Interviewer: What is the target, and where does the binder sit?

Designer: It is a glycosyl transferase from Sphingomonas, possibly just one domain. The site is largely helical, with hydrophobic patches bordered by loops and charged side chains. Every structure and effect on binding here is a model's prediction, plausible but unmeasured.

Interviewer: The target sequence is: MSDRGYVGQAMIAASQLAAQPDVVAIADIIIYLIDIPDEEQAAIQAALGGARFNFRFLDSRRFIPDSVDRLPDLHCPSSTLGRLAVEAEIPAQYETVIYIDGDVQIVGPVAPLIAHDCPPGTLLAGADRLDNGGRYANPQSYLKGIGIDRVADYFNAGVMMAQREAWRTFTTQALRFLAENPERCKHHDQSALNAVVGSQREMMHPRYNYSTWFRLADLDRSLGPRIVHFTGPVKPWNTTNGPWDPSHRQVYVDFLKDYPYFAKYLRIDSSRNIDPKYLTTSVRMRARRMAKAAKEAAEHRWQAVLLKRFLHRTFFTPRD

The starting minibinder, a 63-residue chain with an opening loop and two helices, is: PIVARPNEDFSKEEFKEFMKALKDMYEYYRDEYLKTDDEFDKADDKFKMDFYSFFYYFFERFL

Folding the sequences together gives this model.
């Protein structure tokens, strides 16, 4: 699902899914585009040439029920509610839903996720790093406000799976919660989903919603990412010196070579480059970082090895 | 694997030692964060604090 800002990204993610024959054998890939003008809709379909993507075009003005006098005063754009509103637009034949954000790349096999037998009344979602601009502690007041007792129960809404009935129930309840408790929803629809799903969440393996934070934590080998989720403002298309492999940026570059019309939606630039001078401003600062890294390696090597082995062992299913 | 859940192969003692290591690493980087005034070191310490804090709370549910 994506608005105008993520049309190209969503198409690339869909193309990467469609390149996996075992995915296409068991799932239909639908691209939901929000608030695309009618003339642009026709142009998008024409620009693909012989390519066949399943597009559905949504109007965000229809996402909120007729309770317009009680809309969220948090200045939440209606387009951000598409995740909750999309259920009404999913064809009736689909009995399982997998939602994927537009700012992802599919970098490994995902058919095992699609084939997973998700329990009734349960949402499968991955953990999220909670950072509300605080310095060091969990944001306990935020979590309390949405009924989350443990940080571990807080999930990221970027990749989610449920049976159709559960999806309908959770998205309906989340829209109501958001309308009734806008001040508690600091992360908009994600806050509302966390509030209503609660303990009915199954913990998705991080490889299927592998946020930028996991990459920065150097967990690639331990977790084996399959869906990379470019969280935060620094993205492969707006930086050349970000934390990801340069190949992720090249994917967007190559897409625009094949489909130049989509330069209208996908801008590839360096507007968010990390200033190399800031990272390497002085010899003194580099020497201090190197000495600190050496001290850390000497003092904490066994903890780092234990953590990576534990993550590997904990995220495997039991033997059978 | 699809679902993140406990592996039966970890002993209770190994798990407790691991949890203590997470807490000790958090406290180490918290102390470094509080005593440094260099912006690069402070940001690096903050990230490491958040890393060990996240996994401590993540695994706490299995205690």
């Amino acid at each position: 699902m994506s608005d105008r800002g993520y049309v190209g990204q969503a198409m690339i993610a869909a193309s990467q899914l469609a390149a996996q024959p075992d995915v296409v054998a068991i799932a239909d890939i639908i691209i939901y585009l929000i608030d695309i003008p009618d003339e642009e809709q026709a142009a998008i379909q024409a620009a693909l040439g012989g390519a066949r993507f399943n597009f559905r075009f949504l109007d965000s003005r229809r996402f909120i029920p007729d309770s317009v006098d009680r809309l969220p005063d948090l200045h939440c754009p209606s387009s951000t509610l598409g995740r909750l509103a999309v259920e009404a637009e999913i064809p009736a034949q689909y009995e399982t839903v997998i939602y994927i954000d537009g700012d992802v790349q599919i970098v490994g096999p995902v058919a095992p996720l699609i084939a997973h037998d998700c329990p009734p009344g349960t949402l499968l979602a991955g953990a999220d790093r909670l950072d509300n601009g605080g310095r060091y502690a969990n944001p306990q007041s935020y979590l309390k406000g949405i009924g989350i007792d443990r940080v571990a129960d807080y999930f990221n809404a970027g990749v989610m799976m449920a049976q159709r009935e559960a999806w309908r129930t959770f998205t309906t309840q989340a829209l109501r919660f958001l309308a009734e408790n806008p001040e508690r929803c600091k992360h908009h629809d994600q806050s509302a989903l966390n509030a209503v799903v609660g303990s009915q969440r199954e913990m998705m393996h991080p490889r299927y919603n592998y946020s930028t934070w996991f990459r920065l934590a150097d967990l690639d080998r331990s977790l084996g990412p399959r869906i990379v989720h470019f969280t935060g403002p620094v993205k492969p298309w707006n930086t050349t010196n970000g934390p990801w492999d340069p190949s992720h940026r090249q994917v967007y570059v190559d897409f625009l070579k094949d489909y130049p019309y989509f330069a209208k939606y996908l801008r590839i630039d360096s507007s968010r480059n990390i200033d190399p001078k800031y990272l390497t401003t002085s010899v003194r600062m580099r020497a201090r970082r190197m000495a600190k890294a050496a001290k850390e390696a000497a003092e904490h090597r066994w903890q780092a090895v234990l953590l990576k082995r534990f993550l590997h062992r904990t995220f495997f299913t039991p033997r059978d | 694997p699809i679902v993140a859940r406990p592996n039966e192969d970890f002993s209770k003692e190994e798990f407790k030692e691991f949890m203590k290591a997470l807490k000790d690493m958090y406290e180490y980087y918290r102390d470094e964060y509080l005593k440094t005034d260099d912006e690069f070191d402070k940001a690096d310490d903050k990230f490491k604090m958040d890393f060990y804090s996240f996994f401590y709370y993540f695994f706490e549910r299995f205690l």

What does the first step, Asp44Glu + Asp45Trp in the binder, do?

Designer: Computed binding stays about level. Both aspartates, in the second helix, form salt bridges with the target's Lys292. The longer Glu44 pairs with the target's Arg289 instead, while Trp45 rests against Lys292. The new contacts may simply offset the old, and the starting design remains the running best.

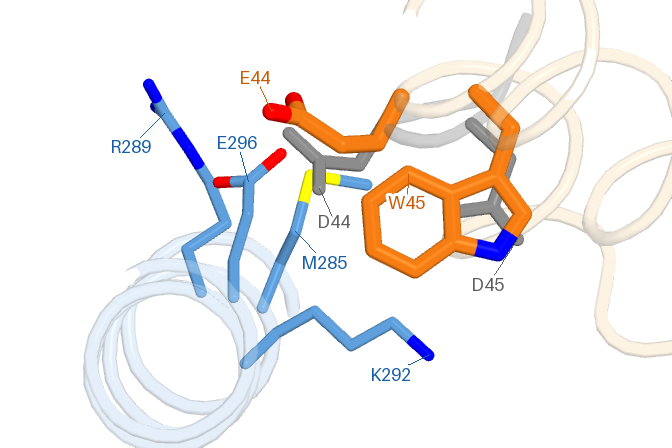
Asp44Glu + Asp45Trp near target Arg289 and Lys292, with old side chains gray, new ones orange and target residues blue. These views use one predicted model apiece and draw its polar contacts as dashes; some don't hold up in repeat predictions, and the text doesn't count them.

Interviewer: What about Pro6Thr + Asp50His?

Designer: That makes a poorer predicted binder. Pro6, in the opening loop, only grazes the target's Thr314, and Asp50 sits near the target's like-charged Asp131. Removing that repulsion sounds helpful, but the variant has no reliable placement, so contacts cannot explain the result.

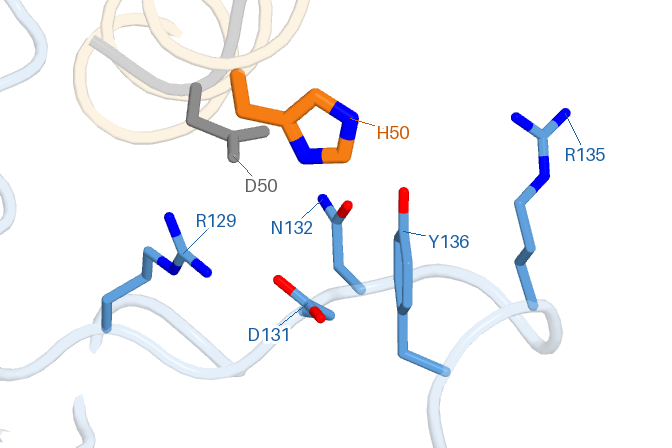
Asp50His near target Arg129, Asp131 and Asn132.

Interviewer: And Ala21Ile + Phe55Tyr?

Designer: Computed binding goes down. Ala21, in the first helix, has no lasting target contact, while Phe55, in the second, lies against the target's Leu219. A hydroxyl may suit that greasy spot badly, but the modelled complex is uncertain and either substitution could be responsible.

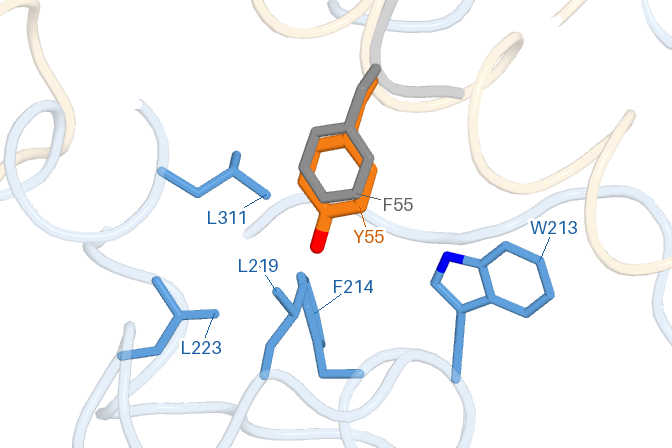
Phe55Tyr near target Trp213, Phe214 and Leu219.

Interviewer: How does Phe40Ile + Phe51Tyr fare?

Designer: Predicted binding hardly changes, so neither is kept. At the start of the second helix, Ile40 retains phenylalanine's contact with the target's Met285 but loses Thr281. Tyr51 still meets the target's Ala217 and trades Leu219 for Trp213. Both retain much of their hydrophobic character, which may be why they are tolerated.

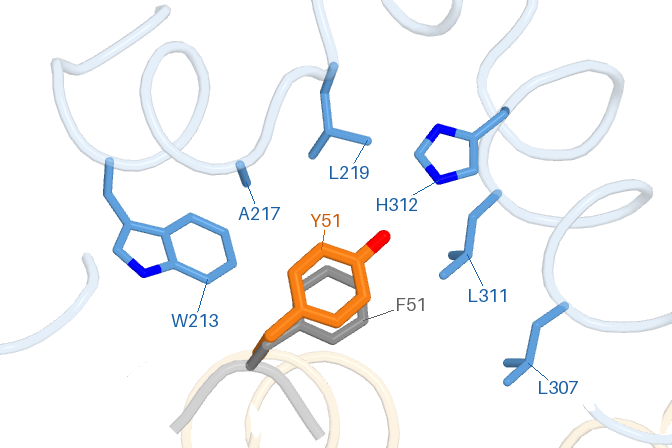
Phe51Tyr near target Trp213, Ala217 and Leu219.

Interviewer: What happens with Ile2Phe + Phe40Tyr?

Designer: The result is a poorer predicted binder, with no dependable position on the target. Ile2 normally nestles among the target's Pro112, Leu113, His116 and Tyr208, its backbone hydrogen-bonded to His205. A ring might fit that pocket badly, though a hydroxyl at position 40, beside the target's Met285, could also matter.

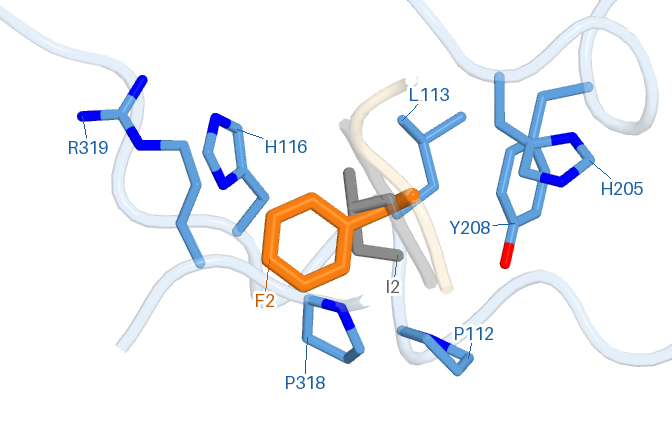
Ile2Phe near target Pro112, Leu113, His116 and Tyr208.

Interviewer: And Ile2Gln + Phe58Trp?

Designer: Down goes computed binding, and the placement is unclear. Glutamine puts a polar amide where isoleucine fills a largely hydrophobic pocket. Tryptophan enlarges a second-helix ring that touches the target's Met203 and Phe315. Both replacements of Ile2 accompany a decline, hinting that its shape matters, but neither comes alone.

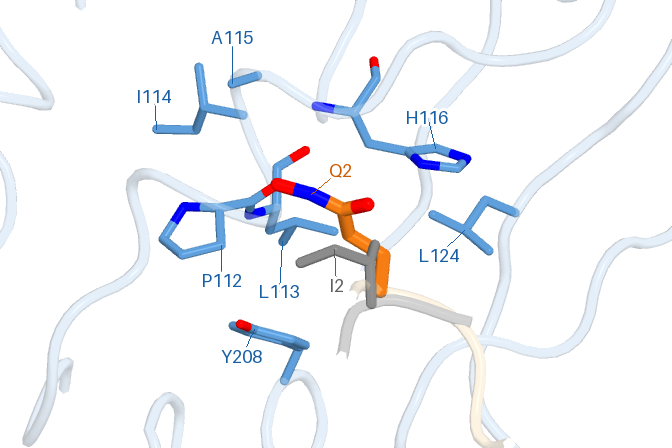
Ile2Gln near target Pro112, Leu113 and Tyr208.

Interviewer: What comes of Tyr26Ile + Thr36Ile?

Designer: A poorer predicted binder. Neither Tyr26, in the first helix, nor Thr36, in the connecting loop, consistently touches the target, and the variant cannot be placed with confidence. Contacts offer no explanation, although the binder's own fold might be disturbed.

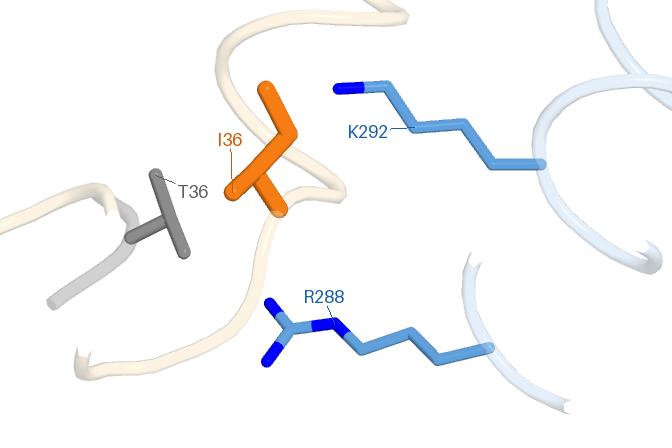
Thr36Ile, laid onto the earlier design's pose, near target Arg288 and Lys292.

Interviewer: How about Asp50Val + Phe55Met?

Designer: Computed binding goes down, with no trustworthy arrangement to inspect. Valine removes the charge near the target's Asp131 but is less suited to a helix, and methionine replaces the rigid ring against the target's Leu219 with a flexible chain. Either could be costly.

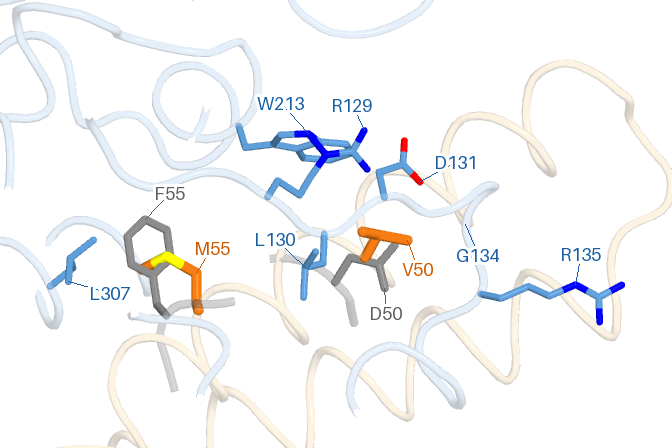
Asp50Val + Phe55Met near target Arg129, Asp131 and Trp213.

Interviewer: And Asp38Gln + Asp41Glu?

Designer: Predicted binding is much the same, so the starting design stays. Position 38, in the connecting loop, only brushes the target either way. Glu41 preserves aspartate's salt bridge to the target's Arg288, suggesting that either acid serves there.

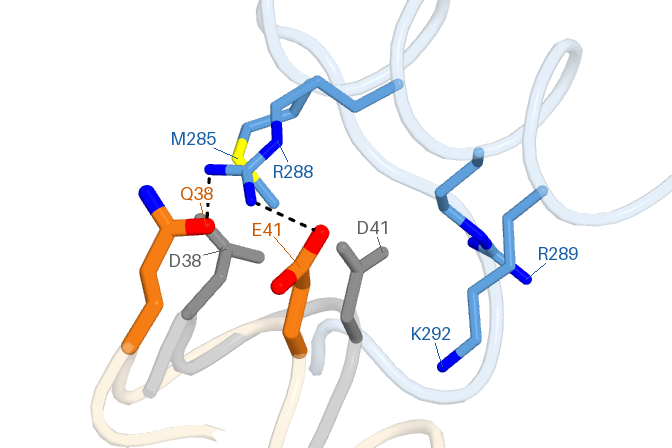
Asp38Gln + Asp41Glu near target Met285 and Arg288.

Interviewer: What does Phe54Leu + Phe59His do?

Designer: Computed binding goes up sharply, and this becomes the running best. Both sit late in the second helix. Leu54 keeps phenylalanine's contacts with the target's Ala127 and Trp213 and adds Ala152, while position 59 moves from the target's Thr314 to Phe316.

The binder shifts, its Glu14 gaining a salt bridge to the target's Arg309 and its Asp24 a hydrogen bond to Gln303, while its opening loop loses some contacts. The smaller leucine may let the helix seat better, but the credit belongs to the pair.

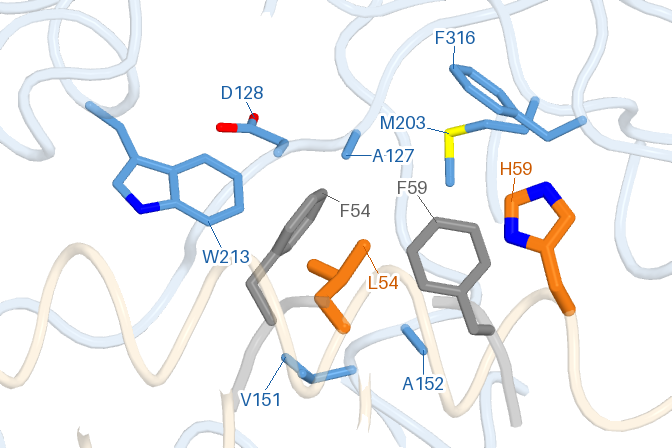
Phe54Leu + Phe59His near target Ala127, Ala152, Trp213 and Phe316.

Interviewer: On that background, what about Lys20Arg + Phe51Leu?

Designer: It is a far poorer predicted binder. Position 20, in the first helix, makes no steady contact before or after. Phe51 now lies among the target's Trp213, Phe214, Leu219 and Leu223; leucine loses Leu223, and the binder moves. Since tyrosine is tolerated earlier, this pocket plausibly prefers a large ring, though Arg20 is not ruled out.

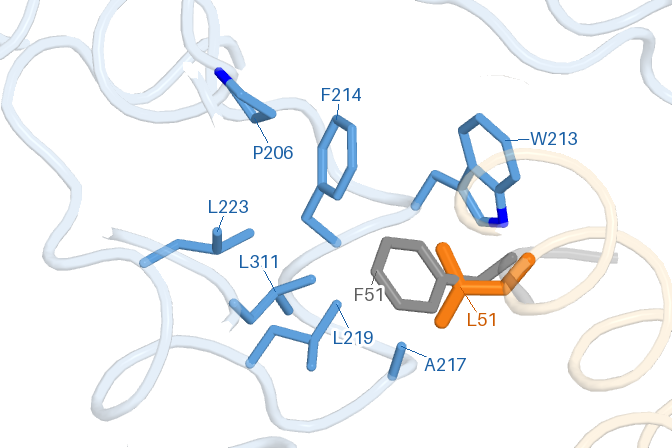
Phe51Leu near target Trp213, Phe214, Leu219 and Leu223.

Interviewer: And Ala43Leu + Phe47Asn?

Designer: This is a better predicted binder, and both second-helix substitutions carry forward. Leu43 reaches the target's Lys277 and Leu279, where alanine has no stable contact. Asn47 hydrogen-bonds to the target's Arg129, which phenylalanine merely leans on. It keeps the contacts with Leu216 and Ala217 and a backbone hydrogen bond to Trp213. Added packing, a polar partner for the arginine, or both could explain the gain.

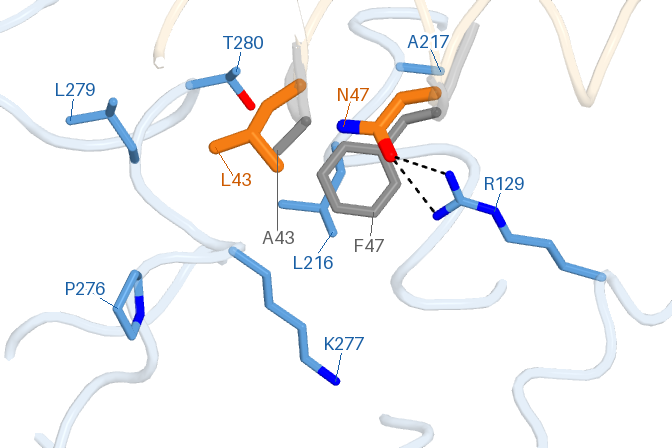
Ala43Leu + Phe47Asn near target Arg129, Leu216, Lys277 and Leu279.

Interviewer: Where does Glu39Val + Phe55Met lead?

Designer: Computed binding goes down steeply. Glu39, early in the second helix, touches the target's Leu279, and valine loses that contact. Phe55 now spans the target's Met203, Pro206 and Phe316, whereas methionine meets Phe315 as the binder shifts. Every replacement of Phe55 accompanies a decline, suggesting a preference for its plain ring, though none is isolated.

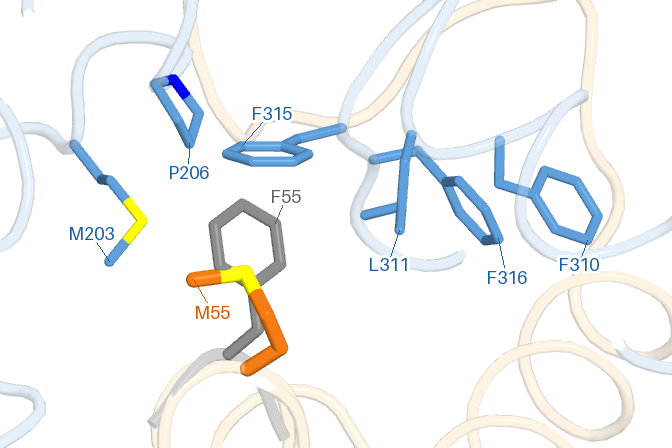
Phe55Met near target Met203, Pro206, Phe315 and Phe316.

Interviewer: What about Arg5Ile + His59Val?

Designer: That gives a much poorer predicted binder. Arg5, in the opening loop, has no lasting contact, and isoleucine only skims the target's Thr314 and Phe315. Val59 meets the target's Phe310, where histidine meets Phe316. The binder shifts, losing the salt bridge from its Asp38 to the target's Arg288. Histidine may help set the binder's position, but that is an inference.

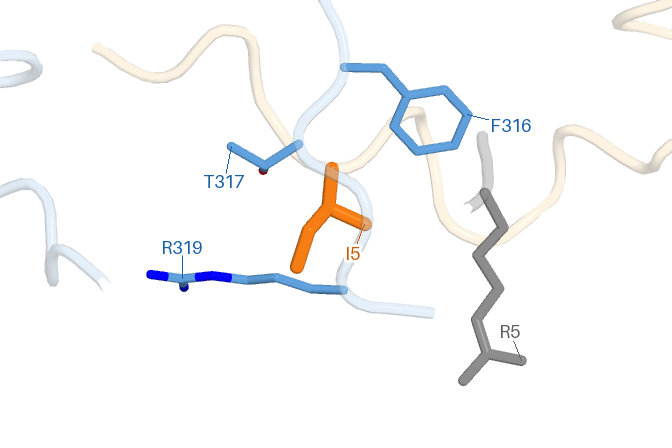
Arg5Ile, with the old binder laid onto the new pose, near target Phe316, Thr317 and Arg319.

Interviewer: And Glu39Val + Leu54Val?

Designer: Computed binding goes down a long way, and the placement becomes uncertain. Valine may be too short to fill leucine's space among the target's Ala127, Ala152 and Trp213. However, Glu39Val appears in the earlier large drop with Phe55Met too, so it could account for both.

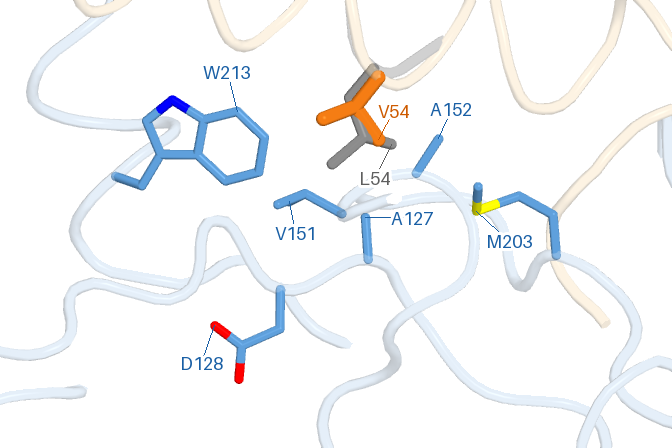
Leu54Val, laid onto the earlier design's pose, near target Ala127, Ala152 and Trp213.

Interviewer: How does Asp24Glu + Phe58Trp turn out?

Designer: Computed binding goes up, giving a new running best. Glu24, in the first helix, gives up aspartate's hydrogen bond to the target's Gln303 and only brushes His300. Trp58 keeps phenylalanine's contacts with the target's Ala152, Arg201 and Met203 and adds Glu202. The binder shifts, and its Ile2 regains the pocket by the target's Pro112.

The broader ring plausibly helps, though it is not isolated. Phe58Trp also appears in the decline with Ile2Gln, so its partner or the background probably matters.

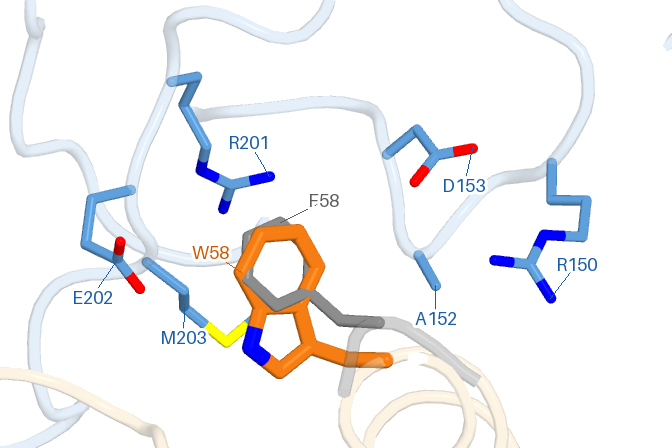
Phe58Trp near target Ala152, Arg201, Glu202 and Met203.

Interviewer: And Asn47Arg + Phe62Leu?

Designer: The variant is a far poorer predicted binder. Arg47 gains a hydrogen bond to the backbone of the target's Lys277, but loses those to Arg129 and Trp213 and brings positive charge near Arg129 and Arg289. Near the binder's end, Leu62 loses only a faint touch on the target's Glu202. Repulsion at position 47 seems the likelier cause.

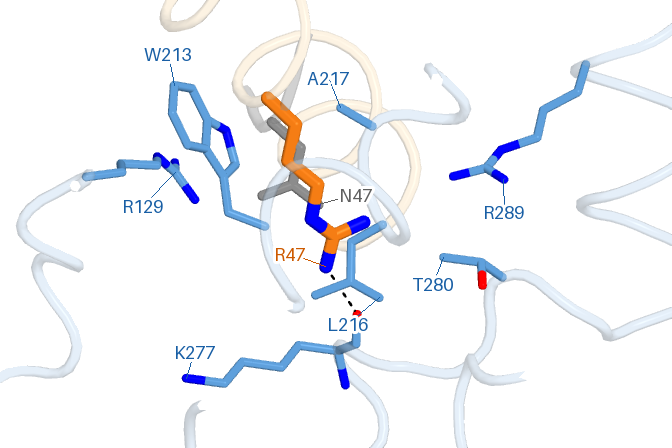
Asn47Arg near target Arg129, Lys277 and Arg289.

Interviewer: Which design comes out best overall?

Designer: The one carrying Asp24Glu + Ala43Leu + Phe47Asn + Phe54Leu + Phe58Trp + Phe59His. It is a far better predicted binder than the start, with a confidently modelled interface. Its sequence is: PIVARPNEDFSKEEFKEFMKALKEMYEYYRDEYLKTDDEFDKLDDKNKMDFYSLFYYWHERFL

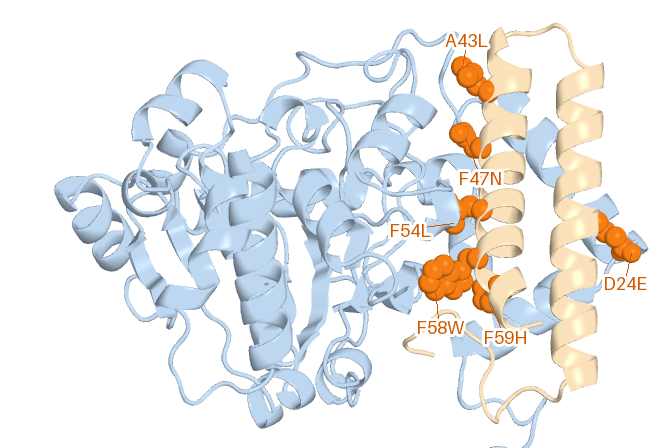
The final complex, with the target pale blue, the binder pale orange and side chains that differ from the start as orange spheres.

Interviewer: So what does this target want from a binder?

Designer: The predictions favor a hydrophobic face on the second helix, sized position by position. That means a large ring at 51 against the target's Trp213, Phe214, Leu219 and Leu223, leucine at 54 by Ala127 and Ala152, phenylalanine at 55 on Met203 and Pro206, and tryptophan at 58 along Arg201 to Met203. The binder's Ile2 and Phe40 add hydrophobic contacts farther out. Leu43 and His59 arrive in favorable pairs but keep no steady contact in the final model.

Around that face, the predictions favor neutral, polar Asn47 beside the target's Arg129, and acids at binder positions 41, 44 and 45 facing the target's Arg284, Arg288, Arg289 and Lys292, although position 45 tolerates tryptophan.

They argue against positive charge at 47, leucine at 51, valine at 39, 54 or 59, and replacing Ile2, Asp50 or Phe55. Since substitutions always come in pairs, each of these preferences remains an inference.